# Nanobody substitutions against a HIRAN domain-containing protein

Target, a HIRAN domain-containing protein: MSQMRTYIVGSVHHKGAREAIADLRTDEVLTLRREPHNQYDRNAVAVYDACGQMLGYIPRQDAPAVAKVLDLKLPAVAKCRAKGTTSVEINWETKQYEQQP

Starting nanobody (VHH), numbered sequentially along the chain: QVQLQESGGGSVQAGGSLRLSCVASGSNVKILAMDWYRQAPGKQRELVAGIFAAGRTLYGDFVKGRFTISRDNAKNTVYLQMDSLKPEDTAVYYCAAIALNPSGLQVTYWGHGTQVTVSS

Modelled complex:
């Protein structure tokens, strides 16, 4: 099990995102979606809350690593790290578990 | 494990309509969202529409109100109503399910695709 700590950026550009982030609870599961067609970042990873509200993106600095996890189809989960914040923890399984037999 | 089966594809003239269906089967996962993607030859797969378990929907910018995603939760089925079809909509359309597995990890399951062909 591997992990990274990151955050959500660009929330100002998505209607309702700031209010939705304020309502996040610690350990709330967030949904990640790959956007390989994103014209500004081919590594773009969008972040949504449990209700389907777009919250923003994984920052450009961290996006390549998260995009790789998703493109390799590794099971992963993103969670809010601290109530009402953009702080996110992402955990994923590694190839070694899949190759063990 | 989730298996996804698309249906409803086919050939239609420009301006016509098609309705795609996707049935999800399988057990022991929590489906967070169901999506339609499409892929034309030589192009990358792109999001057409998605619907979250809570009912919120999203659409790719190119849809411009022409398509409507909906679902029947009792049947684990999602639909894509496609109206005002254009030749540019010609692609294989894939159903996808974003789910949490029993370990609480997000996994995306993909269908096999259904062909949509729109002629001038």
């Amino acid at each position: 099990m591997s992990q990274m700590r990151t955050y959500i950026v660009g929330s100002v550009h998505h209607k309702g995102a700031r209010e939705a982030i304020a309502d996040l609870r610690t350990d709330e599961v967030l949904t990640l979606r790959r956007e390989p067609h994103n014209q500004y970042d081919r590594n773009a990873v969008a972040v949504y809350d449990a209700c389907g509200q777009m919250l923003g993106y994984i920052p450009r600095q961290d996006a390549p690593a998260v995009a790789k996890v998703l493109d390799l189809k590794l099971p992963a989960v993103a969670k809010c790290r601290a109530k009402g914040t953009t702080s996110v923890e992402i955990n994923w399984e590694t190839k070694q578990y899949e190759q063990q037999p | 494990q989730v298996q996804l089966q698309e249906s409803g594809g086919g050939s239609v003239q420009a301006g016509g309509s098609l309705r795609l269906s996707c049935v999800a089967s399988g057990s022991n996962v929590k489906i967070l969202a169901m999506d339609w993607y499409r892929q034309a030859p030589g192009k990358q797969r792109e999001l057409v529409a998605g619907i979250f378990a809570a009912g919120r929907t999203l659409y790719g910018d190119f849809v411009k109100g022409r398509f409507t995603i909906s679902r029947d939760n009792a049947k684990n089925t999602v639909y894509l109503q496609m109206d005002s079809l254009k030749p540019e909509d010609t692609a294989v359309y894939y159903c996808a399910a974003i789910a949490l597995n029993p370990s609480g990890l997000q996994v995306t399951y993909w269908g096999h695709g259904t062909q949509v062909t729109v002629s001038s």

All structures and outcomes here are computed rather than measured, with each substitution's effect inferred from the modelled interface.

## Round 1: Ala33→Val + Ser103→Arg

This pair is expected to enhance affinity and becomes the running best. In CDR3, Ser103 has no stable contact, whereas Arg103 forms a salt bridge with target Glu93. Val33 in CDR1 only grazes target Thr31 and Arg33, and binder Phe52 stops packing against both. The new charge pair is the likelier contributor, though neither substitution is tested alone.

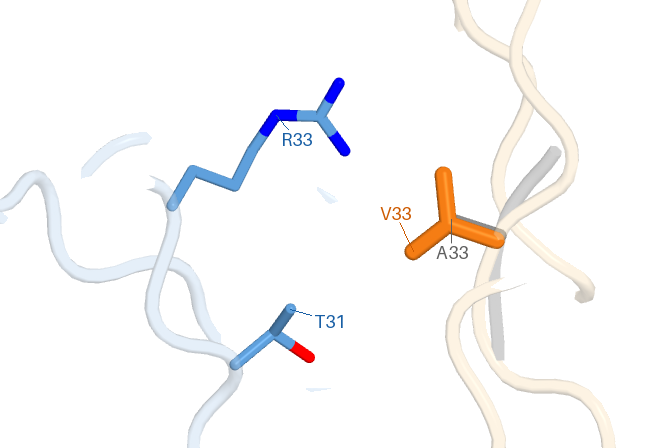
Ala33→Val beside target Thr31 and Arg33, with the old side chain gray, the new one orange and target residues blue. Only one of the repeated predictions is pictured each time, with dashes for its possible hydrogen bonds; some don't hold up in repeat predictions, and the text doesn't count them.

## Round 2: Gln106→Trp + Thr108→Ile

Predicted affinity is much lower, so both CDR3 substitutions are dropped. Gln106 hydrogen-bonds to the backbone of target Leu32. Trp106 bonds to the Leu30 backbone instead and packs against target Thr31, Leu32 and Ala76 to Ala78, while position 108 stays out of contact. Binder Ile98 and Val107 lose their packing on target Thr31 and Pro75, respectively, suggesting that the bulky ring unsettles the loop.

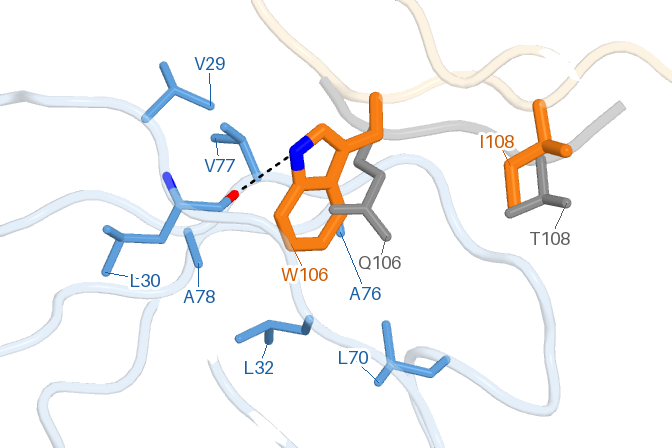
Gln106→Trp + Thr108→Ile, with target Leu30, Leu32, Ala76 and Val77.

## Round 3: Phe52→Tyr

The variant comes out behind in the prediction and is not kept. Phe52 in CDR2 rests against target Tyr48 and Gly52. Tyrosine gains a hydrogen bond to target Arg33 and contact with Cys51, but leaves Tyr48. The aromatic contact may be worth more than the added polar bond.

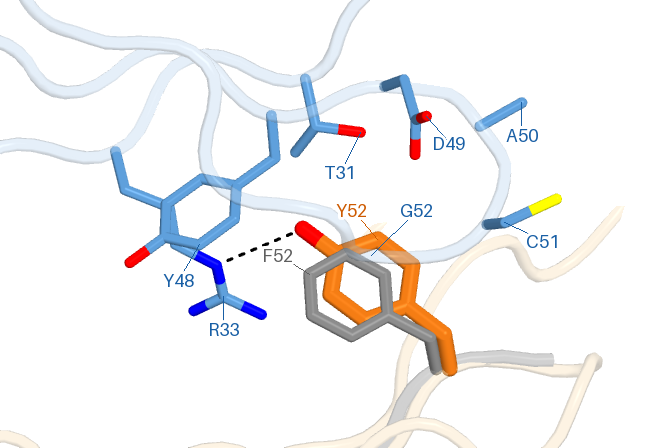
Phe52→Tyr among target Arg33, Tyr48, Cys51 and Gly52.

## Round 4: Asp35→Glu + Gln106→Met

Together these are expected to hurt considerably, and the running best stands. Glu35 in CDR1 preserves the salt bridge to target Arg33, which also gains a hydrogen bond from binder Tyr37. Met106 packs against target Thr31, which binder Ile98 no longer touches, but its side chain cannot replace glutamine's bond to the Leu32 backbone. Either that loss or the longer acid could be responsible.

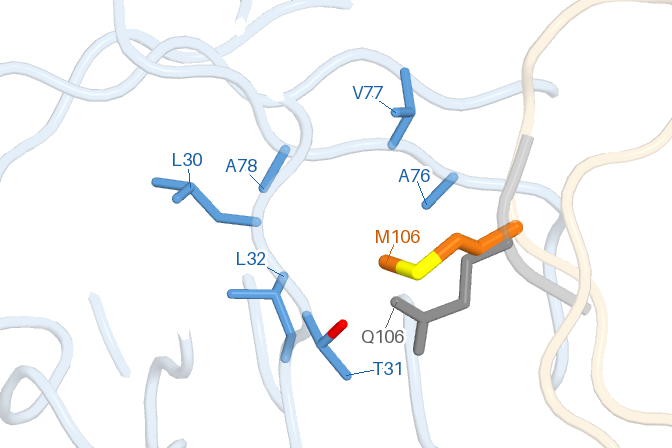
Gln106→Met near target Thr31, Leu32 and Ala76.

## Round 5: Ala54→Gln + Arg56→Tyr

This CDR2 pair falls far behind in the prediction and is discarded. Ala54 fits against target Cys51, whereas the longer Gln54 merely brushes Ala50 and Cys51. Tyr56 reaches Cys51 but gives up arginine's packing on target Gly52 and Gln53. A poorer fit to this target loop probably explains the drop.

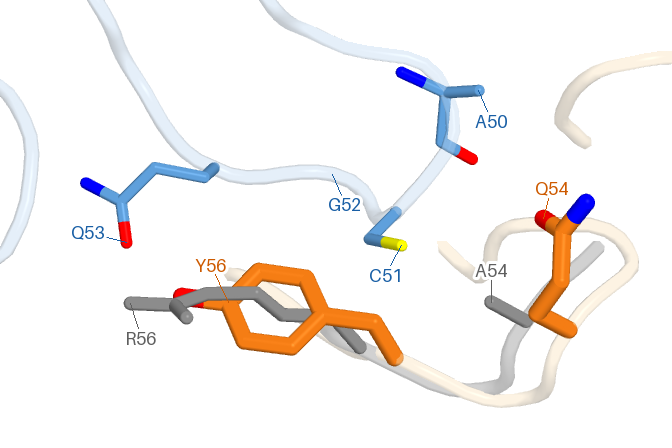
Ala54→Gln + Arg56→Tyr along target Ala50, Cys51, Gly52 and Gln53.

## Round 6: Ile98→Trp + Gln106→Gly

Predicted affinity is lower, and neither substitution is retained. Trp98 in CDR3 lies against target Val29 instead of Thr31 and Arg33, while binder Leu100 loses Val29, as though displaced. Gly106 keeps the main-chain hydrogen bond with target Ala76 but has no side chain to reach Leu32. Extra CDR2 packing on target Thr31 and Cys51 apparently does not compensate.

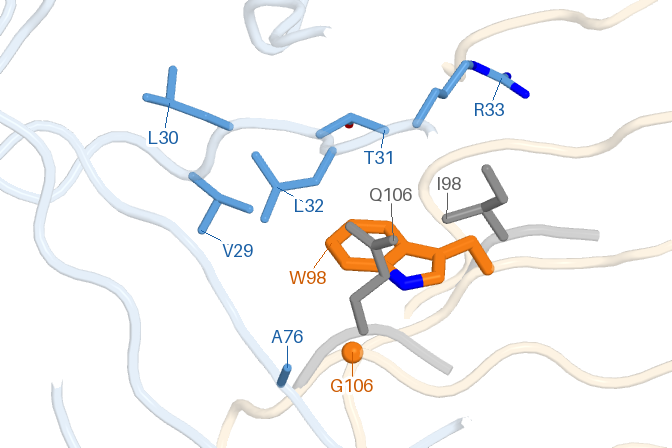
Ile98→Trp + Gln106→Gly, with target Val29, Thr31, Leu32 and Ala76.

## Round 7: Phe52→Ser

Serine is expected to reduce affinity sharply and is rejected. It hydrogen-bonds to the backbone of target Cys51, but the packing on Tyr48 and Gly52 disappears and the nanobody shifts on the target. As in round 3, a polar bond seems a poor exchange for the phenyl ring's fit.

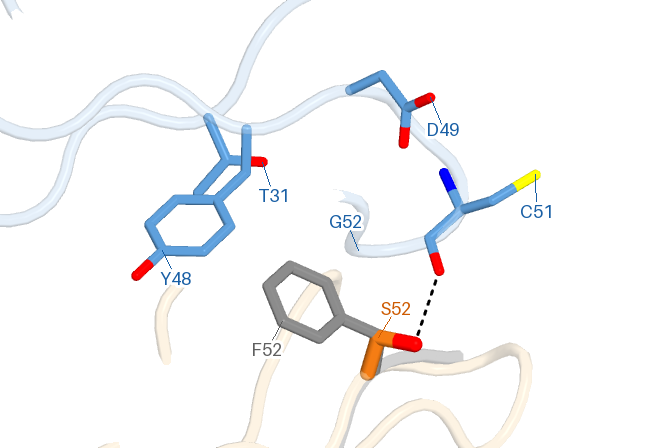
Phe52→Ser near target Tyr48, Cys51 and Gly52.

## Round 8: Ile98→His + Gln106→Glu

The pair comes out well behind in the prediction, leaving the running best unchanged. His98 makes no lasting contact where isoleucine covers target Thr31 and Arg33, and binder Leu100 again loses target Val29. Glu106 retains the main-chain bond with target Ala76 but not the bond to Leu32, plausibly because a carboxylate lacks the amide's hydrogen-bond donor.

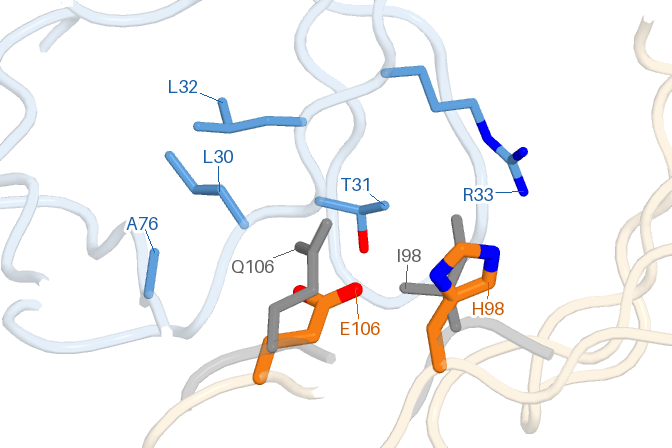
Ile98→His + Gln106→Glu, with target Thr31, Leu32, Arg33 and Ala76.

## Round 9: Leu32→Arg

This substitution is expected to help and joins the running best. Binder Leu32 in CDR1 only skims target Thr31. Arginine packs against target Val29 and hydrogen-bonds to both its backbone and Thr31. A long side chain with a donor-rich tip appears well suited to these polar groups, which leucine cannot engage.

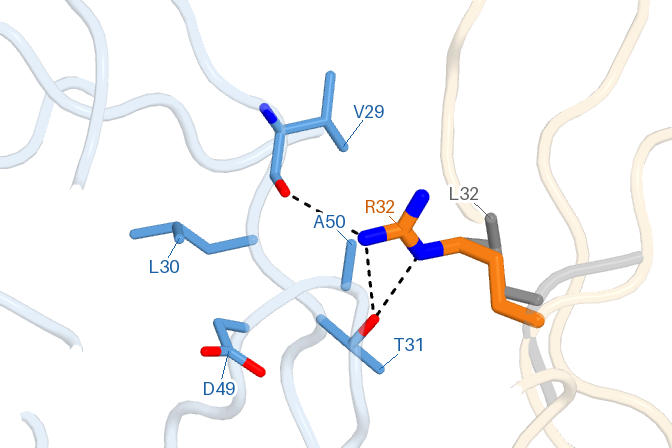
Leu32→Arg beside target Val29, Leu30 and Thr31.

## Round 10: Pro102→Ser

Predicted affinity is essentially unchanged, and the running best keeps proline. Neither residue at this CDR3 position makes a stable target contact, which fits the neutral result.

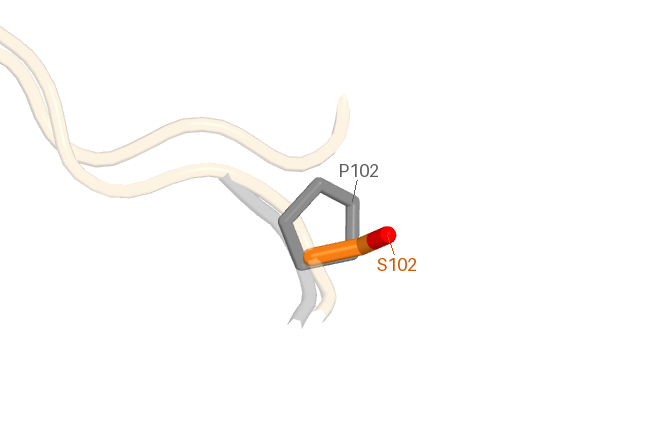
Pro102→Ser, with no target residue close enough to draw.

## Round 11: Asp35→Gln

The substitution is expected to hurt severely and is dropped. Neutral glutamine cannot form aspartate's salt bridge with target Arg33, and the model no longer places the nanobody reliably. Because nothing else changes, this points to Asp35 as an anchor of the interface.

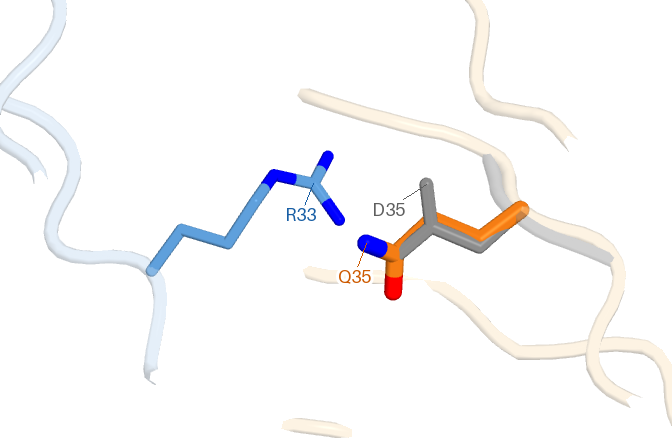
Asp35→Gln near target Arg33, with the variant laid onto the earlier design's pose.

## Round 12: Val33→Asp + Tyr109→Ser

Predicted affinity is far lower, so the pair is set aside. In the running best, Val33 lightly touches target Thr31 and Arg33, and Tyr109 in CDR3 packs against target Gln99. The variant has no dependable binding orientation. Burying a charge or removing the ring could be the cause, but the two cannot be separated.

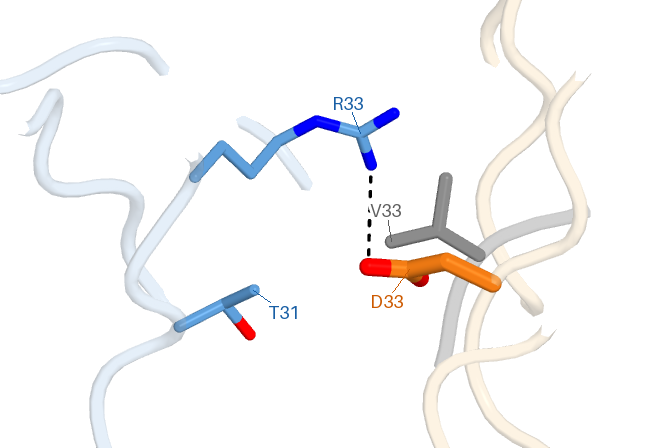
Val33→Asp near target Thr31 and Arg33.

## Round 13: Asn28→Gly + Val29→Ala + Met34→Leu + Pro102→Ser

This set comes out ahead in the prediction and is carried forward whole. None of these positions, three in CDR1 and one in CDR3, holds a target contact before or after, although framework Leu47 now packs against target Arg33. The contacts do little to explain the gain. Ser102 alone is neutral in round 10, so an indirect effect on CDR1 shape is plausible.

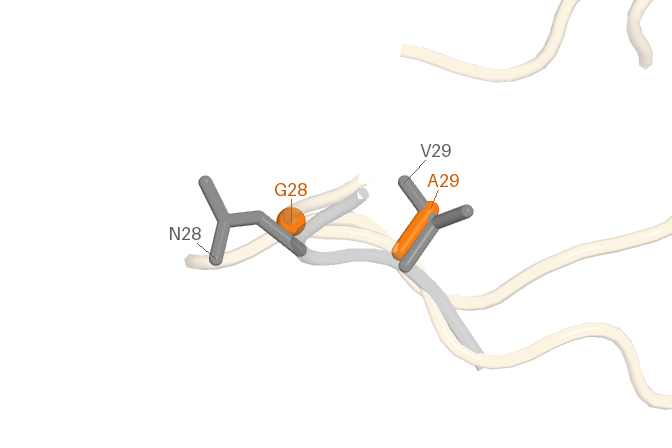
Asn28→Gly + Val29→Ala, with no target residue close enough to draw.

## Round 14: Gly28→Ala + Arg32→Leu

These substitutions are expected to reduce affinity and are not adopted. Position 28 remains out of contact, while leucine forfeits arginine's hydrogen bonds to target Val29 and Thr31. In the framework, Leu47 loses target Arg33 and Gln44 gains a hydrogen bond to target His37. The result mirrors round 9, implicating the loss of Arg32.

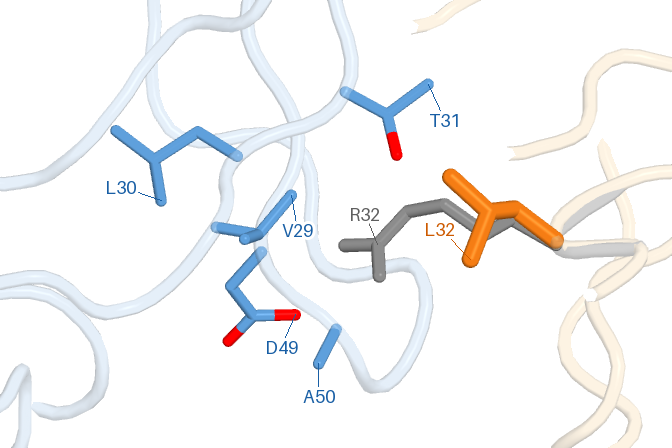
Arg32→Leu beside target Val29 and Thr31.

## Round 15: Lys30→Arg + Arg32→Leu + Val33→Ala + Ser102→Pro

The combination trails the running best in the prediction and is discarded. Positions 30 and 102 stay clear of the target. Ala33 barely reaches target Arg33, which now packs against binder Phe52, Leu58 and Ile98 instead of Leu47. Leu32 again lacks the bonds to target Val29 and Thr31, a likely though not isolated cause.

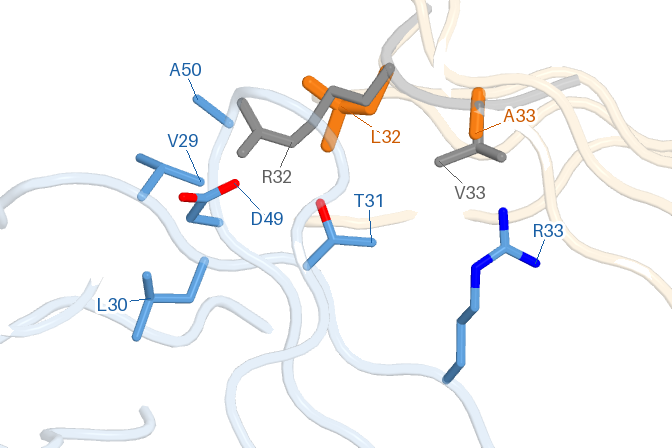
Arg32→Leu + Val33→Ala, with target Val29, Thr31 and Arg33.

## Round 16: Arg32→Val + Phe52→Arg + Leu105→Trp + Gln106→Trp

Predicted affinity is much lower, and the set is rejected. It replaces the hydrogen-bonding side chains of Arg32 and Gln106, the Phe52 ring against target Tyr48, and Leu105, which nestles among target Met1, Pro75, Ala76, Val77 and Glu93. The model finds no settled arrangement for the complex, and no single substitution can be blamed.

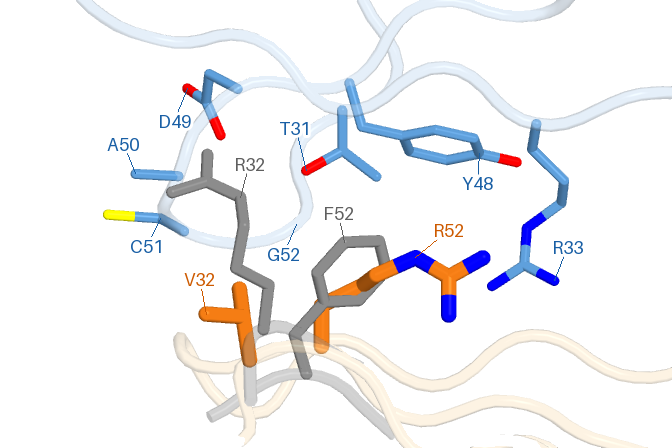
Arg32→Val + Phe52→Arg near target Thr31, Tyr48 and Gly52, with the variant laid onto the earlier design's pose.

## What the predictions favor

The best design is that of round 13, with a confidently modelled interface and much higher predicted affinity than the start. It carries Asn28→Gly + Val29→Ala + Leu32→Arg + Ala33→Val + Met34→Leu + Pro102→Ser + Ser103→Arg.

Final sequence: QVQLQESGGGSVQAGGSLRLSCVASGSGAKIRVLDWYRQAPGKQRELVAGIFAAGRTLYGDFVKGRFTISRDNAKNTVYLQMDSLKPEDTAVYYCAAIALNSRGLQVTYWGHGTQVTVSS

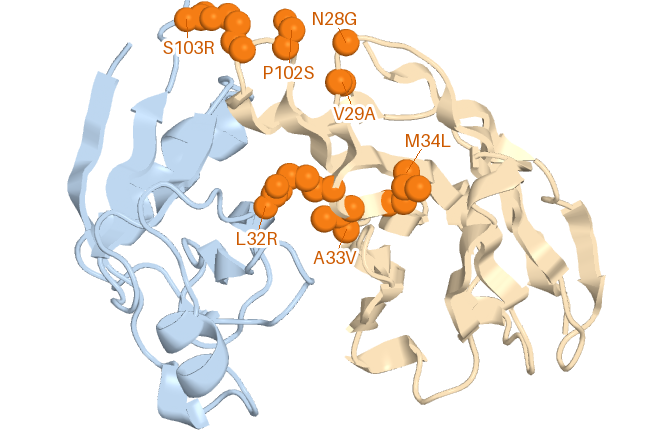
The final complex, with the target pale blue, the binder pale orange and side chains that differ from the start as orange spheres.

Single substitutions give the clearest guidance. The predictions favor aspartate at binder position 35 to pair with target Arg33, phenylalanine at 52 against target Tyr48, and arginine at 32 to hydrogen-bond with target Val29 and Thr31.

Combined substitutions suggest, less directly, arginine at 103 opposite target Glu93 and glutamine at 106 for the target Leu32 backbone. They also favor keeping aliphatic Ile98 against target Thr31, and small Ala54 and long, polar Arg56 along target Cys51 to Gln53. Leu105 packs around target Pro75 to Val77 in the final model, but is never varied alone.

The predictions argue against neutralizing Asp35, putting polar side chains at 52, or crowding CDR3 with tryptophan. On this target, new contacts tend not to pay when they displace established ones.